# Designing a minibinder for Csm2

Our target is the CRISPR system Cms protein Csm2, from Eubacteriales.

Target sequence: MVLEKTNYVDKAEDVVSELVRDKEGKLLLTTTKIRSLLSMVSTIYNEVLHYPSDKLNEDIVERLKYLKMRFAYEAGREDNNKKEKKNGKKIENPIRNLIRVAEIFETIEWIGDDKQRCILFCKYMESIVAYHKFYGGKD

Starting binder: MSEEELKFFDEEERKFLRSIAGDDEALLKLLFKFGRLIKKTKSREKRREYVIKYQVIKRVLEIRARRQ

Computed backbone of the complex, before any changes:
């Protein structure tokens, strides 16, 4: 996904509006889980915010690749949890759902080593958490 | 808002930060206000503005907390 200063907040709202809900209409992705995922992003954000160059060094680029792997790991762990069904079909686990709807892997690839793109990604993820908080994430 | 704090924000964010009181108590009051406005407003455009302002204020407070 290509993020811009003018659209990342609206894209984040669209993501949250499309996230999978349980049979009672509540977002299946819990507040605890999304905050856990955001904490990994926040570590990178804090370091990148003060970074002195427009191009990120090897170490930070490797952290972005590692973040992608951490999201994939958490999605795989979530497959072991109780599965929800809708209309007789299994629904996508909430972490895989977030990764796909938010295009997290594609957006991390889009960052490359660009500092401003990384900052936009971090702001986008924070906006997703903000909308999740205000629109009905489970505790 | 100090110039050192403002350097971490873009032009639009700086414009907003310069328009508000910069003490922690005022920032916390505004954070709460924008949090309620996000939940209350029916306009997508206004909600976007409130989310941006909410996140900018939150980041200022986080920057200050890291310096302590």
């Amino acid at each position: 996904m290509v993020l811009e200063k003018t659209n990342y907040v609206d894209k984040a709202e669209d993501v949250v509006s499309e996230l999978v809900r349980d049979k009672e209409g509540k977002l299946l992705l819990t507040t605890t889980k999304i905050r856990s995922l955001l904490s990994m992003v926040s570590t990178i954000y804090n370091e990148v915010l003060h970074y002195p160059s427009d191009k990120l060094n090897e170490d930070i680029v490797e952290r972005l690749k590692y973040l992608k792997m951490r999201f994939a790991y958490e999605a795989g762990r979530e497959d072991n949890n109780k599965k929800e069904k809708k209309n007789g079909k299994k629904i996508e686990n909430p972490i895989r759902n977030l990764i796909r709807v938010a295009e997290i892997f594609e957006t991390i690839e889009w960052i490359g080593d660009d500092k401003q793109r990384c900052i936009l990604f971090c702001k986008y993820m924070e906006s997703i958490v903000a909308y999740h908080k205000f629109y009905g994430g489970k505790d | 808002m100090s110039e050192e704090e403002l350097k971490f924000f873009d032009e639009e964010e700086r414009k907003f930060l310069r328009s508000i009181a910069g003490d922690d108590e005022a920032l916390l009051k505004l954070l709460f206000k924008f949090g309620r406005l996000i939940k209350k407003t029916k306009s997508r455009e206004k909600r976007r503005e409130y989310v941006i302002k909410y996140q900018v204020i939150k980041r200022v407070l986080e920057i200050r907390a890291r310096r302590q």

Every structure and binding effect we discuss is computed, and none is measured.

## Arginine 44 to glutamate, arginine 59 to alanine

We begin with two swaps on the binder's fourth helix. Arg44 forms salt bridges with the target's Asp10, Glu13 and Asp14. Arg59 hydrogen-bonds to target Tyr45, touches Leu49 and sits near the like-charged Lys123.

Computed binding goes down sharply, and we keep the starting binder as our working design. The variant cannot be placed reliably on the target. Pointing glutamate at three acidic residues is a plausible cause, though losing Arg59 may also matter.

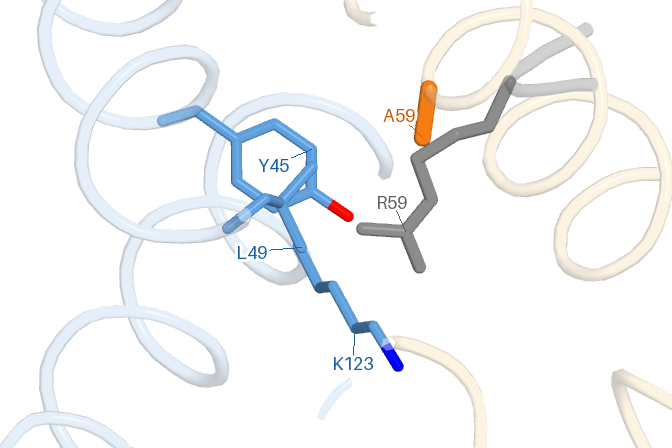
Arginine 59 to alanine, with the old side chain gray, the new one orange, and target Tyr45, Leu49 and Lys123 blue. Here and below, any dashes link polar atoms that lie close in one sampled model; some don't hold up in repeat predictions, and the text doesn't count them.

## Phenylalanine 8 to valine, isoleucine 63 to tyrosine

Phe8, in a binder loop, rests against the target's Leu49 and His50. Ile63, on the fourth helix, has no lasting contact with Csm2.

The predicted effect is positive, so both swaps enter the working design. Val8 touches the same partners, Tyr63 finds none, and binder Arg44 now also packs against target Asp10. We cannot tell which swap deserves the credit.

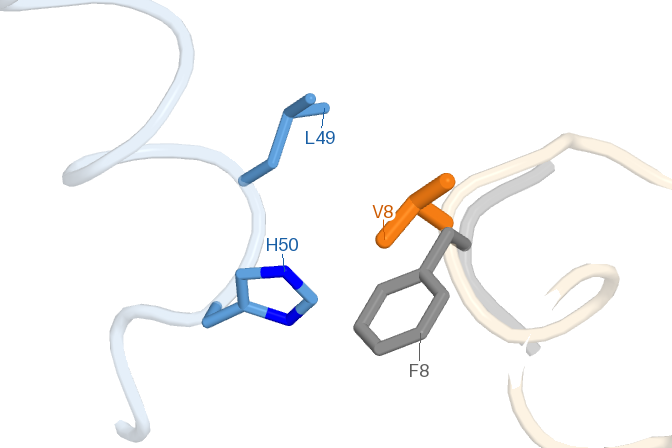
Phenylalanine 8 to valine, beside target Leu49 and His50.

## Glutamine 55 to leucine

Now consider Gln55, midway along the binder's fourth helix. It lies against the target's Glu126 and Ser127 and hydrogen-bonds to the serine.

The modelled interface improves greatly, and we carry leucine forward. Leu55 gives up the hydrogen bond but keeps both neighbours. Why might that help? Burying an amide means stripping away its water, a cost that hydrogen bonding may not repay. Leucine probably fills the space more cheaply.

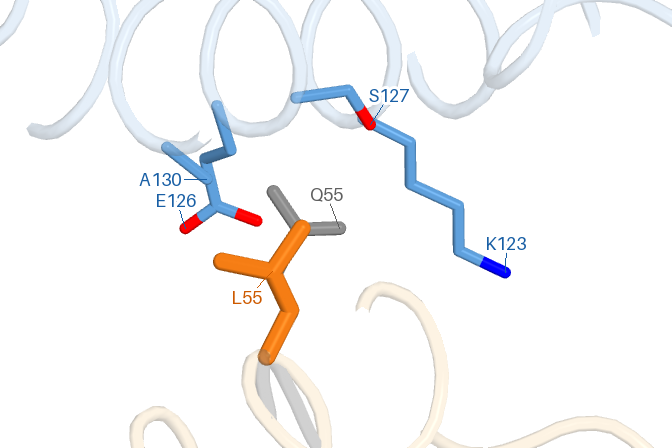
Glutamine 55 to leucine, among target Lys123, Glu126, Ser127 and Ala130.

## Valine 8 to phenylalanine, leucine 55 to glutamine

This step restores two original binder residues. Going in, Val8 touches target Leu49 and His50, and Leu55 touches target Glu126 and Ser127.

By the model, this version is far less likely to bind, so we set it aside. Phe8 has the same partners as valine, while Gln55 hydrogen-bonds to the backbone of target Glu126. Given the previous step, losing leucine probably explains much of the drop.

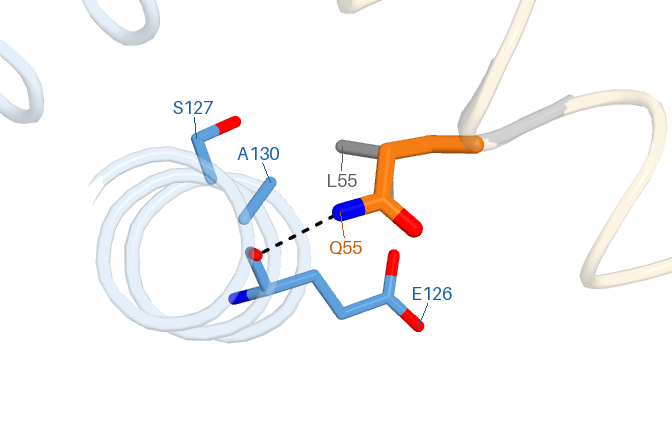
Leucine 55 to glutamine, near target Glu126, Ser127 and Ala130.

## Phenylalanine 32 to asparagine, threonine 41 to serine

Phe32 sits on the binder's third helix and Thr41 in the loop after it. Neither consistently touches the target.

Computed binding goes up, and the working design takes both swaps. The new residues also stay off the interface. Elsewhere, binder Arg59 moves its hydrogen bond from target Asn46 to Tyr45, and binder Arg47 loses its packing against target Tyr131. These shifts do not clearly explain the gain.

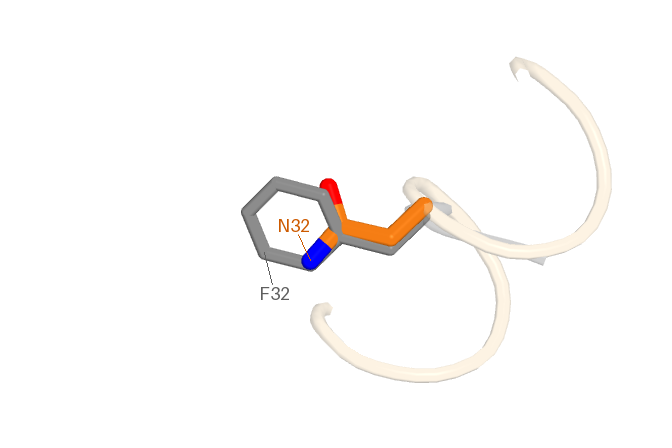
Phenylalanine 32 to asparagine, with no target residue close enough to draw.

## Lysine 39 to tyrosine, arginine 48 to glutamate

On the binder's third helix, Lys39 leans on target Phe134. On the fourth, Arg48 packs against target Val9 and Asp10 and forms a salt bridge with that aspartate.

The predicted effect is strongly negative, and neither swap stays. Tyr39 only grazes Phe134. Glu48 still reaches Val9, but puts a negative charge beside target Asp10. Turning attraction into repulsion is the likely problem, perhaps compounded by the lost packing.

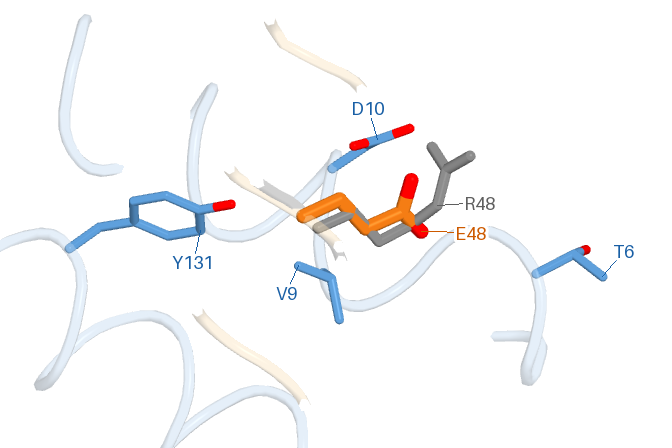
Arginine 48 to glutamate, facing target Thr6, Val9, Asp10 and Tyr131.

## Valine 51 to alanine, leucine 55 to glutamine

These binder positions lie one helical turn apart. Val51 sits against target Val9 and Tyr131, and Leu55 against target Glu126 and Ser127.

Here the modelled interface deteriorates badly, so the working design stands. Ala51 keeps Tyr131 but loses Val9, and Gln55 hydrogen-bonds to both the side chain and backbone of Ser127. Polar bonds seem a poor substitute for nonpolar bulk here, although we cannot separate the two swaps.

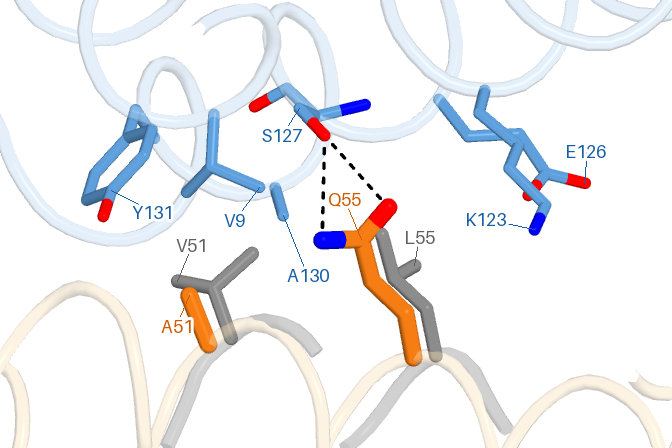
Valine 51 to alanine and leucine 55 to glutamine, with target Val9, Glu126, Ser127 and Tyr131.

## Methionine 1 to leucine

Next we visit the binder's amino terminus, where Met1 has no regular partner on the target.

The swap is predicted to weaken binding, and we keep methionine. Leu1 has no partner either, so the contacts offer no explanation.

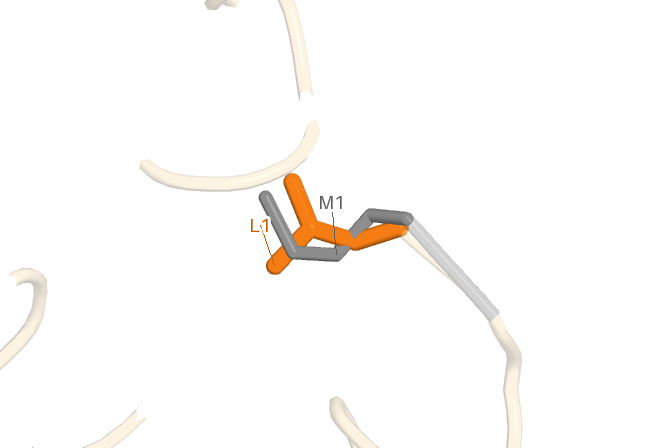
Methionine 1 to leucine, with no target residue in range.

## Tyrosine 54 to aspartate

Back on the binder's fourth helix, Tyr54 rests against the target's Phe134.

Computed binding goes down, and tyrosine stays. Asp54 hardly reaches Phe134, and binder Arg59 trades its hydrogen bond with target Tyr45 for one with Asn46. A short, charged side chain is presumably poor cover for an aromatic ring.

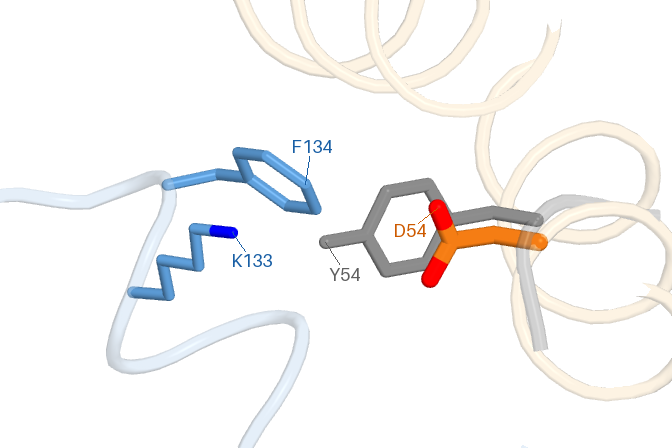
Tyrosine 54 to aspartate, beside target Lys133 and Phe134.

## Phenylalanine 34 to tyrosine

This step adds a hydroxyl to Phe34, a residue on the binder's third helix without a stable target contact.

The predicted effect is about neutral, and we retain phenylalanine. Tyr34 also stays off the interface, which may be why. Binder Arg59 again switches from target Tyr45 to Asn46, so that switch alone seems a poor guide to the outcome.

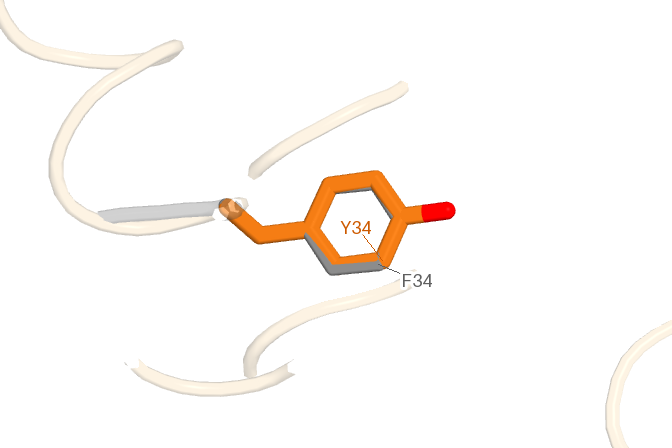
Phenylalanine 34 to tyrosine, with no target residue near enough to show.

## Aspartate 10 to tyrosine

The binder has its own Asp10, in a loop, and in the working design it only brushes the target's Lys5 and Lys123.

Computed binding holds roughly level, so the swap is left out. Tyr10 does pack against both lysines and target Leu120. Notice that added contact need not bring a predicted gain; perhaps this loop contributes little.

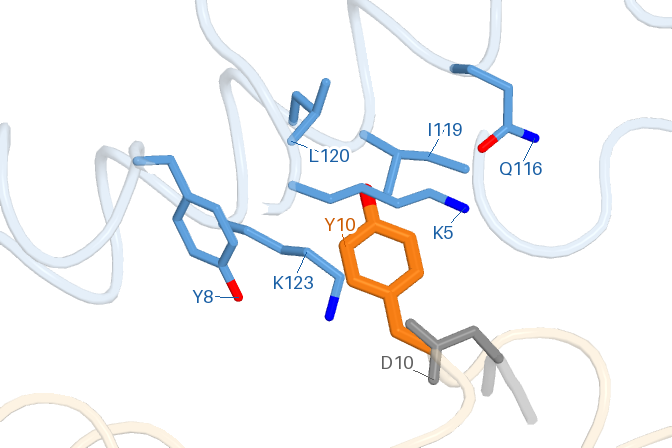
Aspartate 10 to tyrosine, with target residues including Lys5, Leu120 and Lys123.

## Serine 19 to threonine, phenylalanine 34 to tyrosine

Ser19 lies on the binder's second helix and, like Phe34, makes no sustained contact with Csm2.

By the model, the variant is about as likely to bind as the working design, which we keep. Neither new residue engages the target, as we might expect of conservative swaps outside the interface.

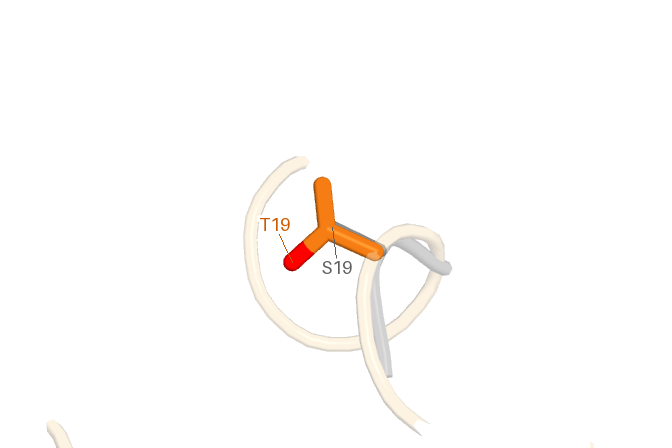
Serine 19 to threonine, with no target residue within drawing distance.

## Valine 51 to tyrosine, arginine 59 to valine

Binder Val51, remember, touches target Val9 and Tyr131. Binder Arg59 currently packs against and hydrogen-bonds to target Tyr45, and forms a salt bridge with Glu126.

Together these swaps are predicted to weaken binding greatly, and we drop them. Tyr51 keeps valine's partners, reaches target Ala130 and hydrogen-bonds to Ser127. Val59 retains only the packing against Tyr45, while binder Lys58 takes over the bridge to Glu126.

Along the same helix, Arg44 loses its salt bridge to target Asp10, Ile52 leaves target Val9, and Leu55 leaves target Glu126. The large ring may be wedging the helix out of position, but the missing arginine could contribute too.

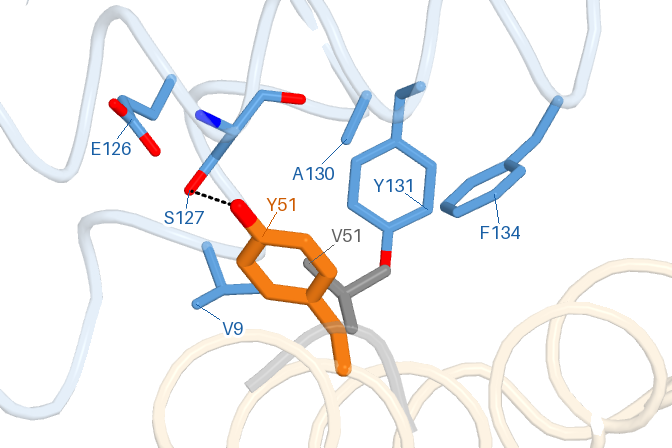
Valine 51 to tyrosine, among target Val9, Ser127, Ala130 and Tyr131.

## Lysine 15 to glutamate

Here we reverse a charge on the binder's second helix, where Lys15 has no persistent target partner.

The modelled interface is essentially unchanged, and lysine remains. Glu15 finds no partner either, which suggests that charge matters little at this spot.

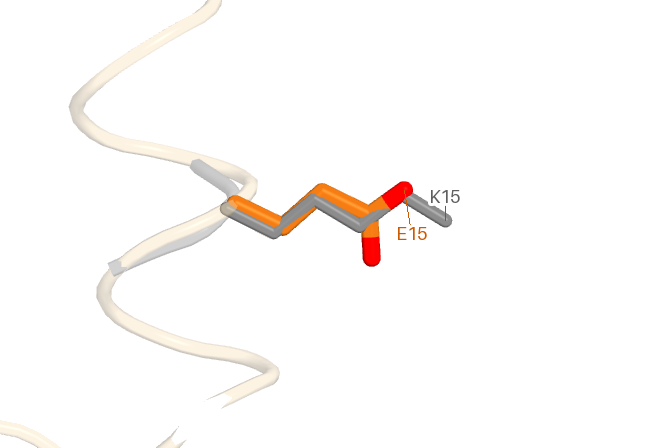
Lysine 15 to glutamate, with no target residue close by.

## Glycine 35 to leucine, arginine 66 to lysine

Gly35, on the binder's third helix, just skims target Phe134. Arg66, near the end of the fourth, has a similarly faint contact with target Asn46.

Computed binding falls steeply, and we take neither swap. Leu35 now packs against Phe134, while Lys66 stays marginal at Asn46. The contacts show no obvious cause. Leucine may crowd a space that glycine leaves open, but this step does not isolate it.

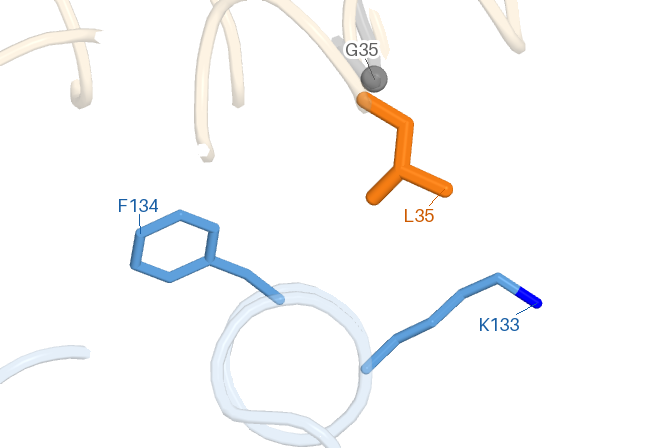
Glycine 35 to leucine, next to target Lys133 and Phe134.

## Serine 2 to threonine, lysine 7 to serine

Near the start of the binder, Ser2 has no settled target contact, and Lys7, on the first helix, lightly touches target His50.

The predicted effect is negligible, leaving the working design as it is. Neither Thr2 nor Ser7 holds on to the target, so the glancing contact with His50 appears dispensable.

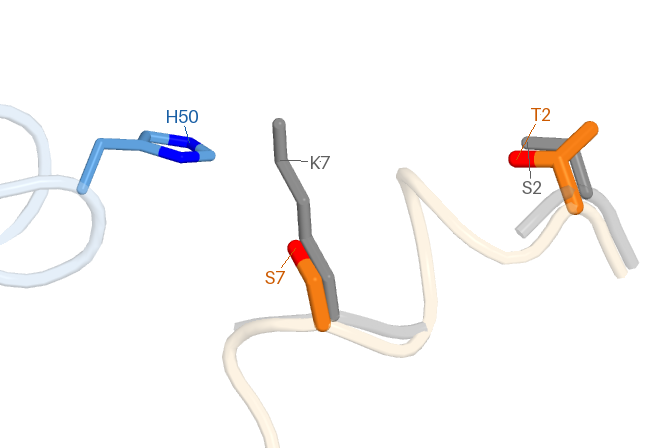
Serine 2 to threonine and lysine 7 to serine, with target His50.

## Aspartate 10 to glutamate, arginine 44 to methionine

The binder's Asp10 scarcely reaches target Lys5 and Lys123. Its Arg44 forms salt bridges with the target's Asp10, Glu13 and Asp14, and also packs against target Asp10 and hydrogen-bonds to its backbone.

The model makes this variant much less likely to bind, and both swaps are discarded. Glu10 gains salt bridges to both lysines, but Met44 keeps only the packing against target Asp10. The new bridges apparently cannot compensate for taking a positive charge away from the acidic patch.

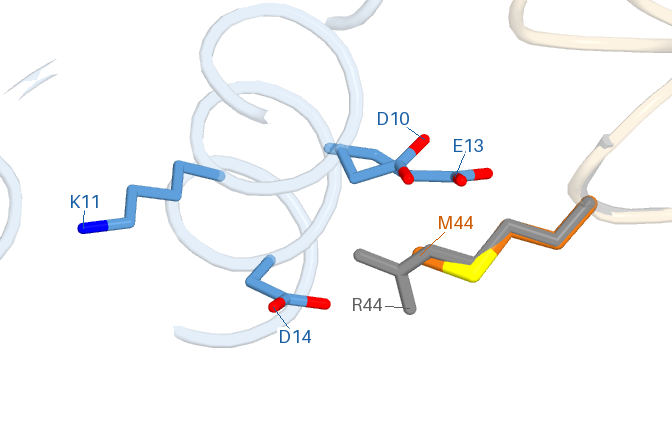
Arginine 44 to methionine, facing target Asp10, Lys11, Glu13 and Asp14.

## The resulting design

The best design overall is: MSEEELKVFDEEERKFLRSIAGDDEALLKLLNKFGRLIKKSKSREKRREYVIKYLVIKRVLEYRARRQ

It carries phenylalanine 8 to valine, phenylalanine 32 to asparagine, threonine 41 to serine, glutamine 55 to leucine and isoleucine 63 to tyrosine. By the model, it is far more likely to bind than the starting binder, and its interface is predicted with confidence.

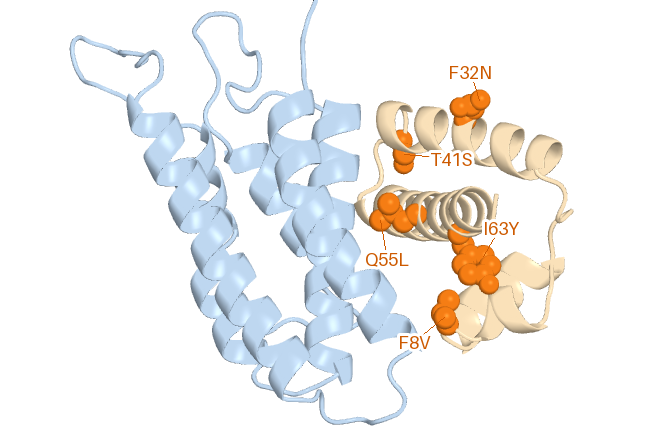
The whole final complex, with the target pale blue, the binder pale orange, and side chains that differ from the start as orange spheres.

## What Csm2 wants from a binder

So what do the predictions favor? The binder's fourth helix carries most of the interface, beginning with positive charge. Arg44, Arg47 and Arg48 meet the acidic patch formed by the target's Asp10, Glu13 and Asp14. Further along, binder Arg59 engages target Tyr45 and Glu126. Every step that replaces Arg44, Arg48 or Arg59 lowers computed binding sharply, though always alongside another swap.

Between those charges, the predictions favor nonpolar side chains of moderate size. The clearest case is binder Leu55, which outperforms glutamine despite its polar neighbours. Binder Val51 and Ile52 cover target Val9, and paired swaps that shrink or enlarge position 51 both fare badly in the model. Against target Phe134, aromatic Tyr54 is favored over aspartate, with the binder's Ile38 and Lys39 packing alongside. At the edges, binder Val8 touches target Leu49 and His50, and binder Glu13 pairs with target Lys123.

The predictions argue against acidic side chains facing the acidic patch, against trading the central nonpolar packing for hydrogen bonds and, more tentatively, against bulk at binder position 35. Swaps outside the interface are often neutral, but some move computed binding up or down, so they still deserve checking.